# Side-chain swaps in a nanobody against an anaerobic dehydrogenase

The starting design was a 112-residue nanobody modelled against an anaerobic dehydrogenase from the FCB group, possibly a single domain of that protein. All structures and changes in binding described here were computed from predicted interfaces, and none was measured. Residues are numbered sequentially along each chain, not by an antibody scheme.

Target sequence: MNVFAEVEDHPGYYIFKCPGCGLAHYVNTNPEFGIVWQFNGNLVKPTISPSLFVNASGLNPTTPKCHSFIKEGKIEFLNDCTHELAGKIIDLTEI

Starting nanobody: EVQLVESGGGLVQAGGSLRLSCVASGIIVGLHIIAWYRQPPGNERDWVATINSRGTKYADSVKGRFTVSRDNAKNTLYLQMNSLEPEDTATYYCWDNYYEIWGQGTLVTVSS

Computed backbone of the complex, before any changes:
């Protein structure tokens, strides 16, 4: 079961469900579409580098700060997240 | 390269309407969480609205008057501003939640 999905018509651009935010997050590996992450190419057990830090500034009042690593299909939330899964390691779910 | 470009600002009378555009490159408007902010003269930037996969949320000061929409084919976000008031005078920016990239801004002046 895939936990990452490639975005239609955007090769190298991936989307997954974040269990901490309850929203989709994005990982791009194609320089044509923005900032690039490294990705092991495994849609079932993805590993990416570096970390993701969504809303790091806290400027968006509608979403939490969400700082994480994704390794072998697990999302590891750092302690500076402002959602309930801060500091926890959670399995990603099928997208 | 990652870029957001606002346009459509100008001078408008109170009670009037204006539509702003935010054209994106390196950011997928249909997928990203994108927000509108505004900076009144001499003040800090204030949040106006955010669009995400679940819909759009608005600041209380603009609720019912402003509407966010998007055109995925043109990779463009819009801010429709109706019933404009002098207090809406500001430079308007779009902002991407993931990369935290700002556009250059577009000035809206609402005259009484």
């Amino acid at each position: 079961m895939n936990v990452f999905a490639e975005v239609e018509d955007h090769p190298g651009y991936y989307i997954f469900k974040c269990p901490g935010c309850g929203l989709a997050h994005y990982v791009n590996t194609n320089p044509e579409f923005g900032i690039v992450w490294q990705f092991n190419g495994n849609l079932v057990k993805p590993t990416i580098s570096p970390s993701l830090f969504v809303n790091a500034s806290g400027l968006n009042p509608t979403t939490p700060k969400c700082h994480s690593f994704i390794k072998e299909g697990k999302i590891e939330f750092l302690n500076d997240c402002t959602h309930e899964l801060a500091g926890k390691i959670i399995d990603l779910t099928e997208i | 390269e990652v870029q957001l470009v606002e346009s459509g600002g100008g001078l408008v009378q109170a009670g009037g309407s204006l539509r702003l555009s935010c054209v994106a490159s390196g950011i997928i408007v249909g997928l990203h969480i994108i927000a509108w902010y505004r900076q009144p003269p001499g003040n800090e930037r204030d949040w106006v609205a955010t669009i995400n996969s679940r819909g759009t949320k608005y600041a209380d000061s603009v609720k019912g008057r402003f509407t966010v929409s998007r055109d995925n084919a043109k990779n463009t976000l819009y801010l429709q501003m109706n019933s404009l008031e002098p207090e809406d005078t500001a430079t308007y920016y779009c902002w991407d939640n993931y990369y935290e990239i700002w556009g250059q801004g577009t000035l809206v002046t609402v005259s009484s």

The nanobody's CDR1 lay against target Val7, His10, Tyr13 and Tyr26, while CDR2 reached Gly22, Leu23, Asn60 and Thr62. CDR3 covered the target's strand residues His25, Tyr26 and Val54, touched Ile35 and Trp37, and followed the loop from Asn55 to Asn60. Framework residues Tyr37 and Trp47 met that loop farther along. Each mutant was made from, and compared with, the best design so far, called the incumbent.

## Isoleucine 28 to leucine and arginine 54 to leucine

Computed binding was essentially unchanged. In CDR1, Leu28 rested on target His10 and Tyr13 as isoleucine had. In CDR2, Leu54 stayed against target Leu23 but lacked arginine's hydrogen bond to the Gly22 backbone, suggesting that this bond was dispensable.

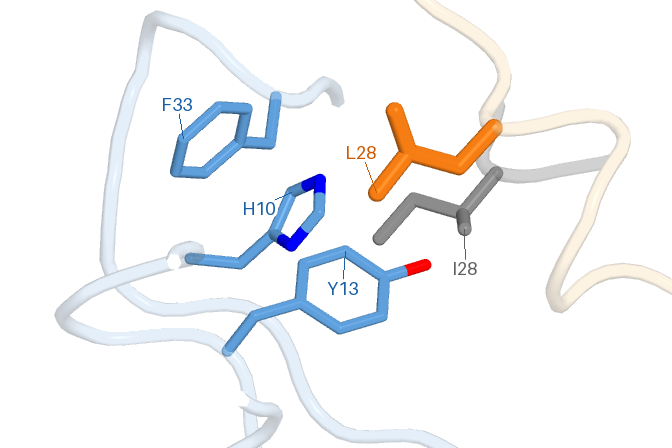
Isoleucine 28 to leucine near target His10, Tyr13 and Phe33, with the old side chain gray, the new one orange and target residues blue. Throughout, dashed lines are the polar contacts of just the one model drawn; only those that persist from model to model count as bonds in the text.

## Tyrosine 98 to aspartate

This CDR3 swap left computed binding about level. Tyrosine had lain against target His25, Tyr26 and Val54, whereas the short, charged aspartate only grazed Tyr26, Phe53 and Val54. The contacts did not explain why losing the ring cost so little.

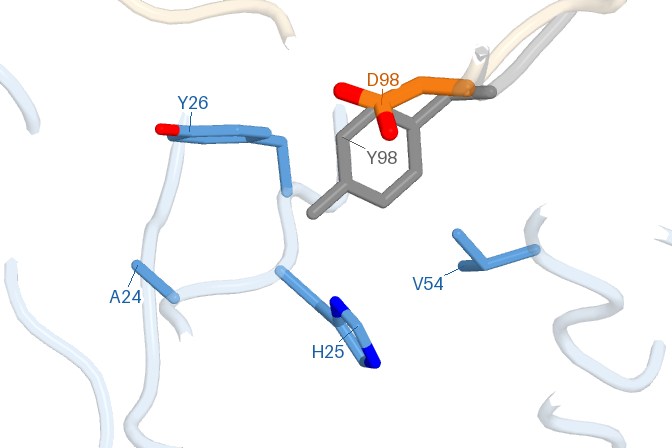
Tyrosine 98 to aspartate beside target Ala24, His25, Tyr26 and Val54.

## Isoleucine 28 to leucine

On its own, this swap made no appreciable difference to computed binding. Leucine, an isomer of isoleucine, kept the contacts with target His10 and Tyr13, although framework Val2 came away from target Gly34.

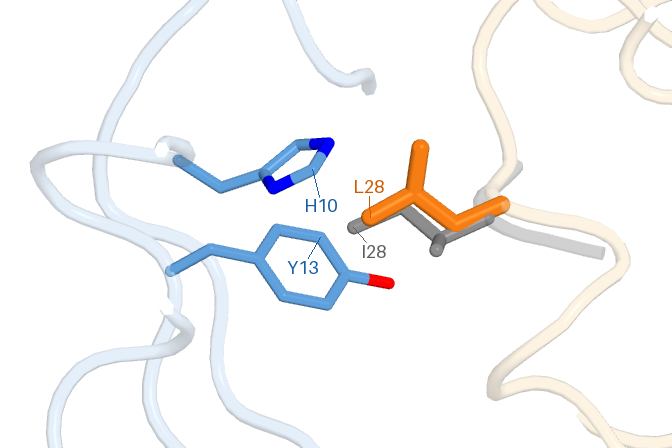
Isoleucine 28 to leucine beside target His10 and Tyr13.

## Glutamate 100 to serine

Computed binding went down. In CDR3, glutamate had leaned on target Ser57 and hydrogen-bonded to both its backbone and its side chain. The mutant could not be placed reliably, so its contacts were unknown, but serine was plausibly too short to replace the carboxylate.

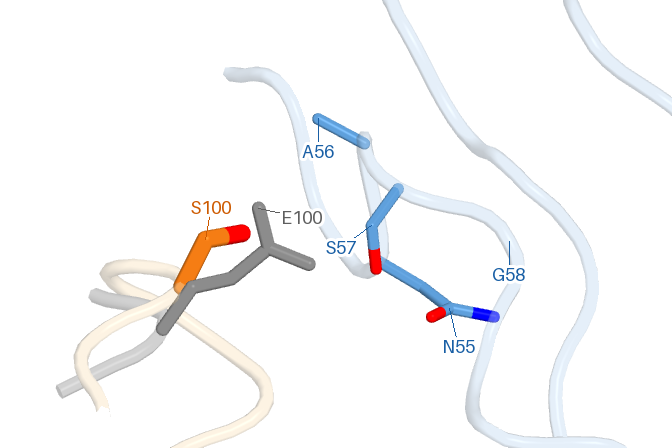
Glutamate 100 to serine near target Asn55, Ala56, Ser57 and Gly58.

## Lysine 57 to serine

The mutant matched the incumbent in computed binding. Lysine in CDR2 had rested on target Thr62, which serine scarcely reached. Small gains and losses appeared elsewhere, and the long side chain seemed unnecessary.

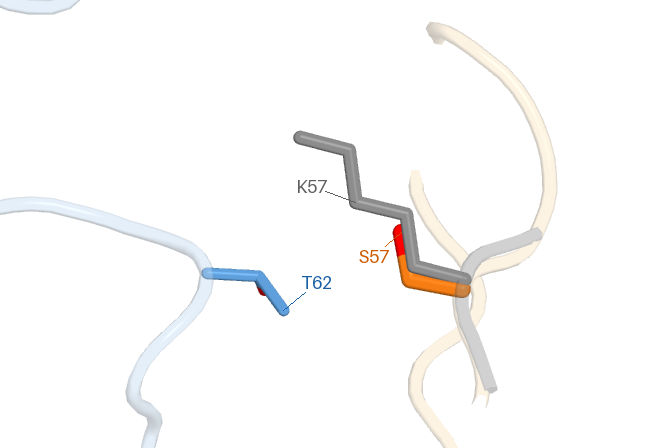
Lysine 57 to serine beside target Thr62.

## Arginine 54 to tyrosine

Computed binding held steady. Like arginine, tyrosine lay against target Leu23 and hydrogen-bonded to the Gly22 backbone, though binder Thr50 lost its bond to Asn60 and binder Asn97 its packing against Asn55. A positive charge was apparently not required here.

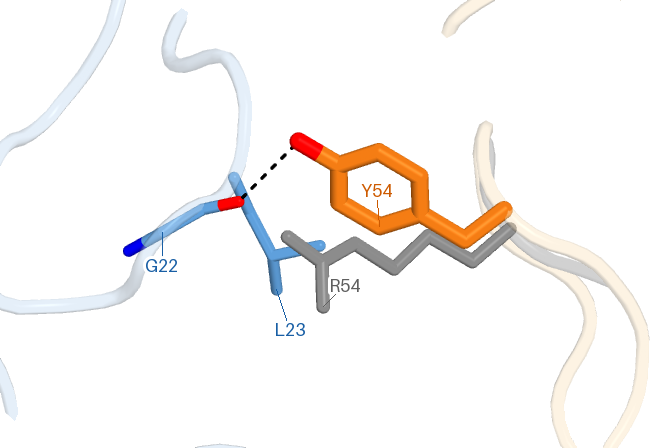
Arginine 54 to tyrosine beside target Gly22 and Leu23.

## Asparagine 97 to aspartate and tyrosine 99 to isoleucine

Computed binding went up, and this CDR3 double mutant became the incumbent. Asp97 retained asparagine's backbone pairing with target Asn55, its packing against Asn55 and Asn60, and its hydrogen bond to Asn60, while adding a bond to Thr63. Ile99 merely brushed target Ile35, where tyrosine had covered Ile35 and Trp37.

Binder Tyr37 and Thr50 also gained hydrogen bonds, to the target's Asn60 backbone and to Thr62 respectively. A richer polar network around this loop may have produced the gain, but neither swap was tested alone.

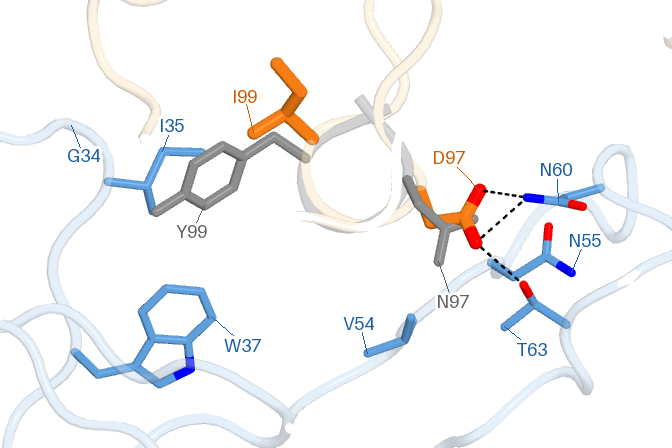
Asparagine 97 to aspartate and tyrosine 99 to isoleucine, with target Ile35, Trp37, Asn55, Asn60 and Thr63.

## Isoleucine 27 to leucine and aspartate 97 to glutamine

Computed binding went down sharply, and the model found no dependable pose. Ile27 in CDR1 had only skimmed target Phe33, whereas Asp97 had been bonded to Asn55, Asn60 and Thr63. The longer, neutral glutamine was therefore the likelier cause, although the pairing left this unproven.

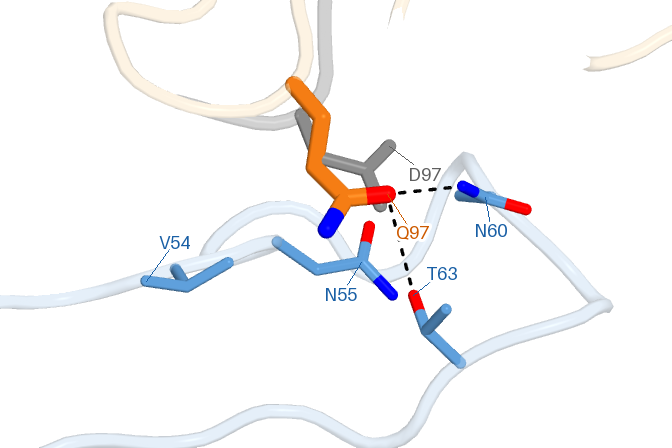
Aspartate 97 to glutamine near target Val54, Asn55, Asn60 and Thr63.

## Isoleucine 27 to threonine

There was little movement in computed binding. Threonine sat closer to target Phe33 than isoleucine had, while binder Ile28 lost contact with Tyr13, and the two effects may have cancelled.

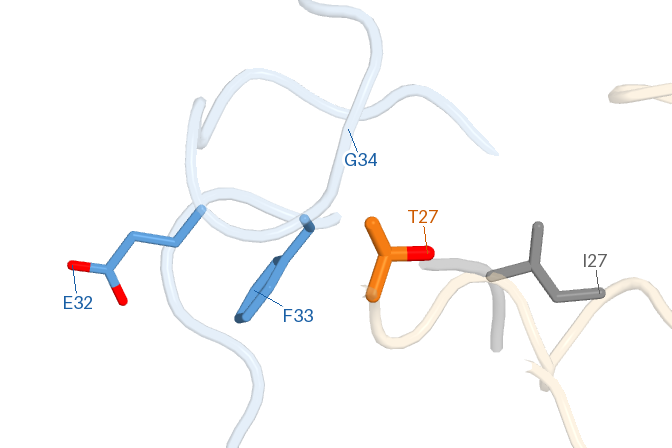
Isoleucine 27 to threonine near target Glu32, Phe33 and Gly34, with the old binder laid onto the new pose.

## Isoleucine 28 to tyrosine

This swap sent computed binding up and was carried forward. Tyrosine kept isoleucine's contacts with target His10 and Tyr13 and extended to Phe33, while binder Gly26 formed a backbone hydrogen bond with target Gly34. Since leucine had changed nothing, a broad ring probably suited this aromatic cluster better than a branched aliphatic chain.

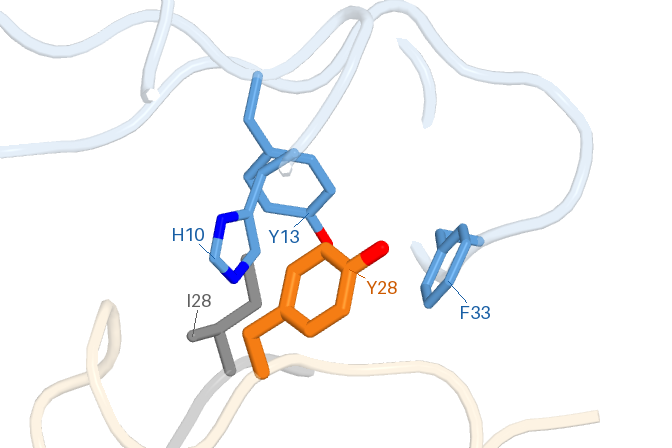
Isoleucine 28 to tyrosine among target His10, Tyr13 and Phe33.

## Alanine 35 to valine and arginine 54 to lysine

Computed binding went down for this pair. Lys54 reproduced arginine's contacts with target Gly22 and Leu23. Val35 pressed against target Asn60, which alanine had hardly met, and binder Trp95 regained contact with Asn60 as binder Tyr37 lost its bond to that residue's backbone. Given the earlier tolerance at position 54, crowding by valine was a reasonable but untested explanation.

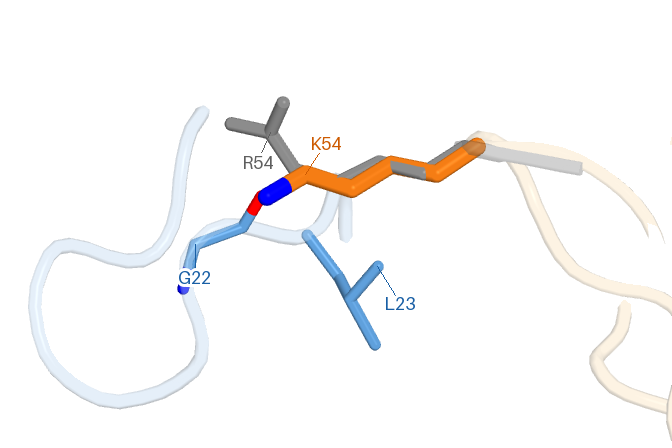
Arginine 54 to lysine beside target Gly22 and Leu23.

## Leucine 31 to phenylalanine

Computed binding went up by a large margin, making this CDR1 mutant the incumbent. Leucine had by then been touching target Val7, His10 and Tyr13. Phenylalanine kept Val7, left the other two and reached Ile15, a hydrophobic strand residue.

The surrounding loop resettled: binder Tyr28 made backbone hydrogen bonds to target Tyr13 and Phe33, and Ile27 met Gly34, although the bond from Gly26 was lost. The gain probably reflected both the larger ring's fit against a nonpolar patch and this new seating of CDR1.

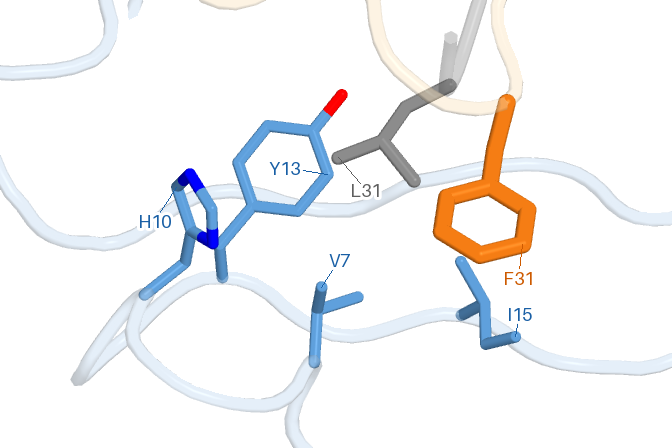
Leucine 31 to phenylalanine among target Val7, His10, Tyr13 and Ile15.

## Glutamate 100 to leucine

Here computed binding went down steeply. In the incumbent, glutamate lay along target Ala56 and Ser57, hydrogen-bonding to both backbones and to the serine side chain. Leucine, whose side chain cannot form such bonds, made only glancing contact, and a new touch between binder Ile99 and target Ile35 evidently did not compensate.

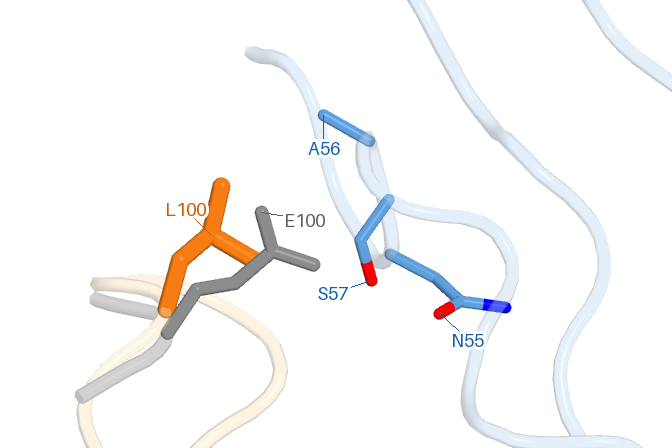
Glutamate 100 to leucine near target Asn55, Ala56 and Ser57.

## Glycine 26 to serine and serine 53 to threonine

These swaps left computed binding much as it was. Ser26 in CDR1, like glycine, stayed at the fringe of target Phe33 and Gly34. Thr53 in CDR2 kept a hydroxyl group and preserved serine's packing against target Ala24 and its bond to that backbone.

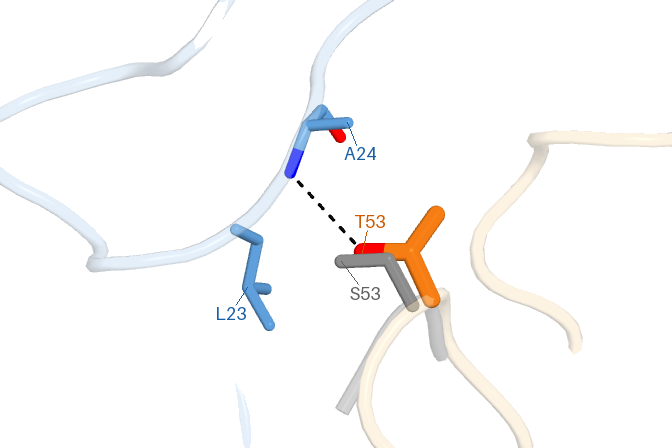
Serine 53 to threonine beside target Leu23 and Ala24.

## Isoleucine 27 to threonine, with Tyr28 and Phe31 present

Computed binding was again unmoved. Threonine exchanged isoleucine's packing against target Gly34 for a hydrogen bond to the Phe33 backbone, apparently an even trade.

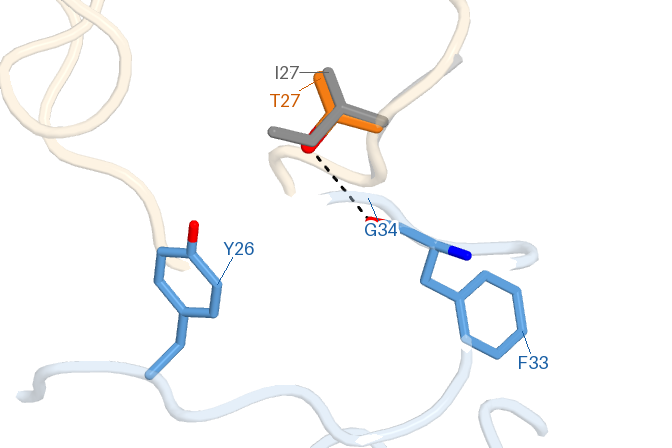
Isoleucine 27 to threonine near target Tyr26, Phe33 and Gly34.

## Glutamate 100 to tyrosine

The swap drove computed binding far down. Tyrosine rested on target Ala56 but made none of glutamate's hydrogen bonds to Ala56 and Ser57. Small polar, aliphatic and aromatic replacements had now all fared worse, implying that this loop favored a carboxylate with glutamate's reach.

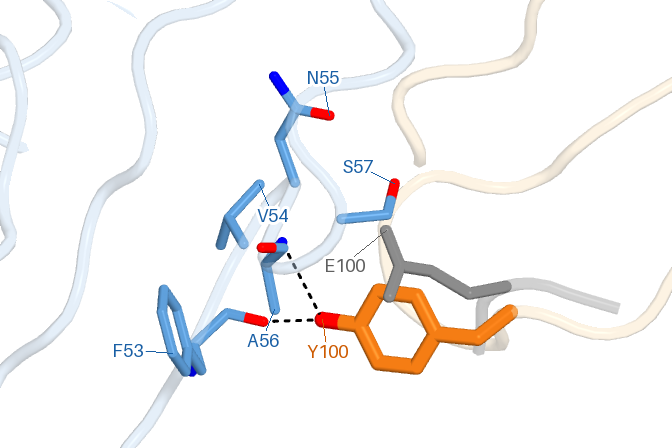
Glutamate 100 to tyrosine near target Val54, Asn55, Ala56 and Ser57.

## Lysine 57 to tyrosine and tyrosine 98 to lysine

Computed binding went down. Tyr57 rested on target Thr62 as lysine had. Tyr98 had by then been hydrogen-bonded to target His25 and the Ala24 backbone; Lys98 gave up both residues, bonding instead to the Tyr26 backbone and lying against Tyr26, Trp37 and Val54. Binder Glu100 also lost its packing against Ser57. These losses may have mattered, but aspartate had been tolerated at position 98 in the starting design, and neither swap could be singled out.

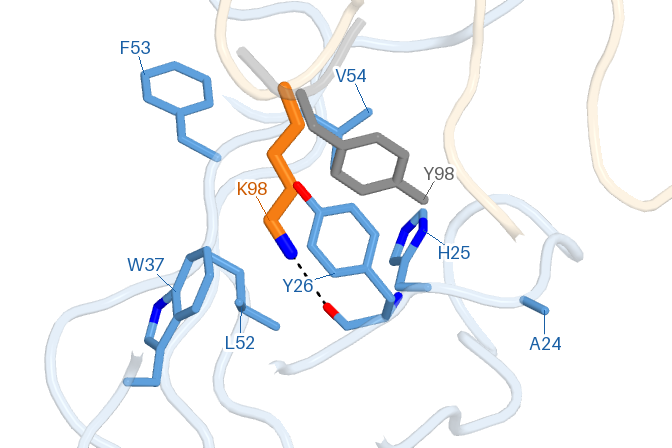
Tyrosine 98 to lysine among target Ala24, His25, Tyr26, Trp37 and Val54.

## The resulting design

The best design carried isoleucine 28 to tyrosine, leucine 31 to phenylalanine, asparagine 97 to aspartate and tyrosine 99 to isoleucine. Its computed binding was far above that of the starting nanobody, and its interface was predicted with confidence.

Final nanobody: EVQLVESGGGLVQAGGSLRLSCVASGIYVGFHIIAWYRQPPGNERDWVATINSRGTKYADSVKGRFTVSRDNAKNTLYLQMNSLEPEDTATYYCWDDYIEIWGQGTLVTVSS

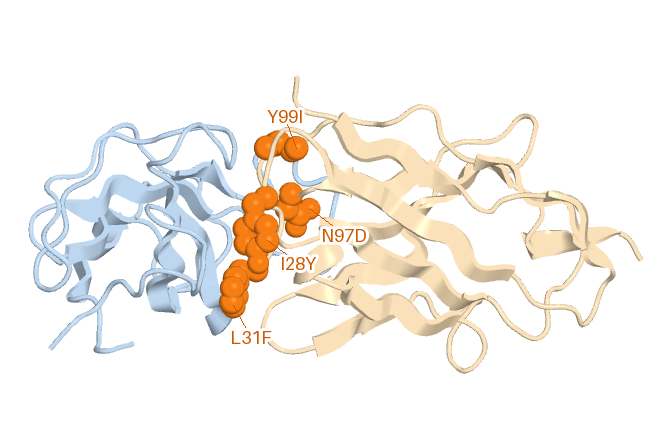
The final complex, with the target pale blue, the binder pale orange and side chains that differ from the start shown as orange spheres.

## What the target asked of a binder

The predictions favored aromatic side chains in CDR1: tyrosine at position 28 against target His10, Tyr13 and Phe33, and phenylalanine at 31 against Val7 and Ile15. Along the target loop from Asn55 to Thr63 they favored hydrogen-bonding partners, most clearly binder Glu100 at Ala56 and Ser57. Binder Asp97, introduced together with Ile99, engaged Asn55, Asn60 and Thr63, with Tyr37 and Thr50 bonding to the same loop.

Binder positions 26, 27, 53, 54 and 57 each accepted some change, as did 98 in the starting design. The predictions argued most firmly against replacing Glu100 with serine, leucine or tyrosine. On evidence from paired swaps only, they also discouraged glutamine at 97, valine at 35 together with lysine at 54, and tyrosine at 57 together with lysine at 98.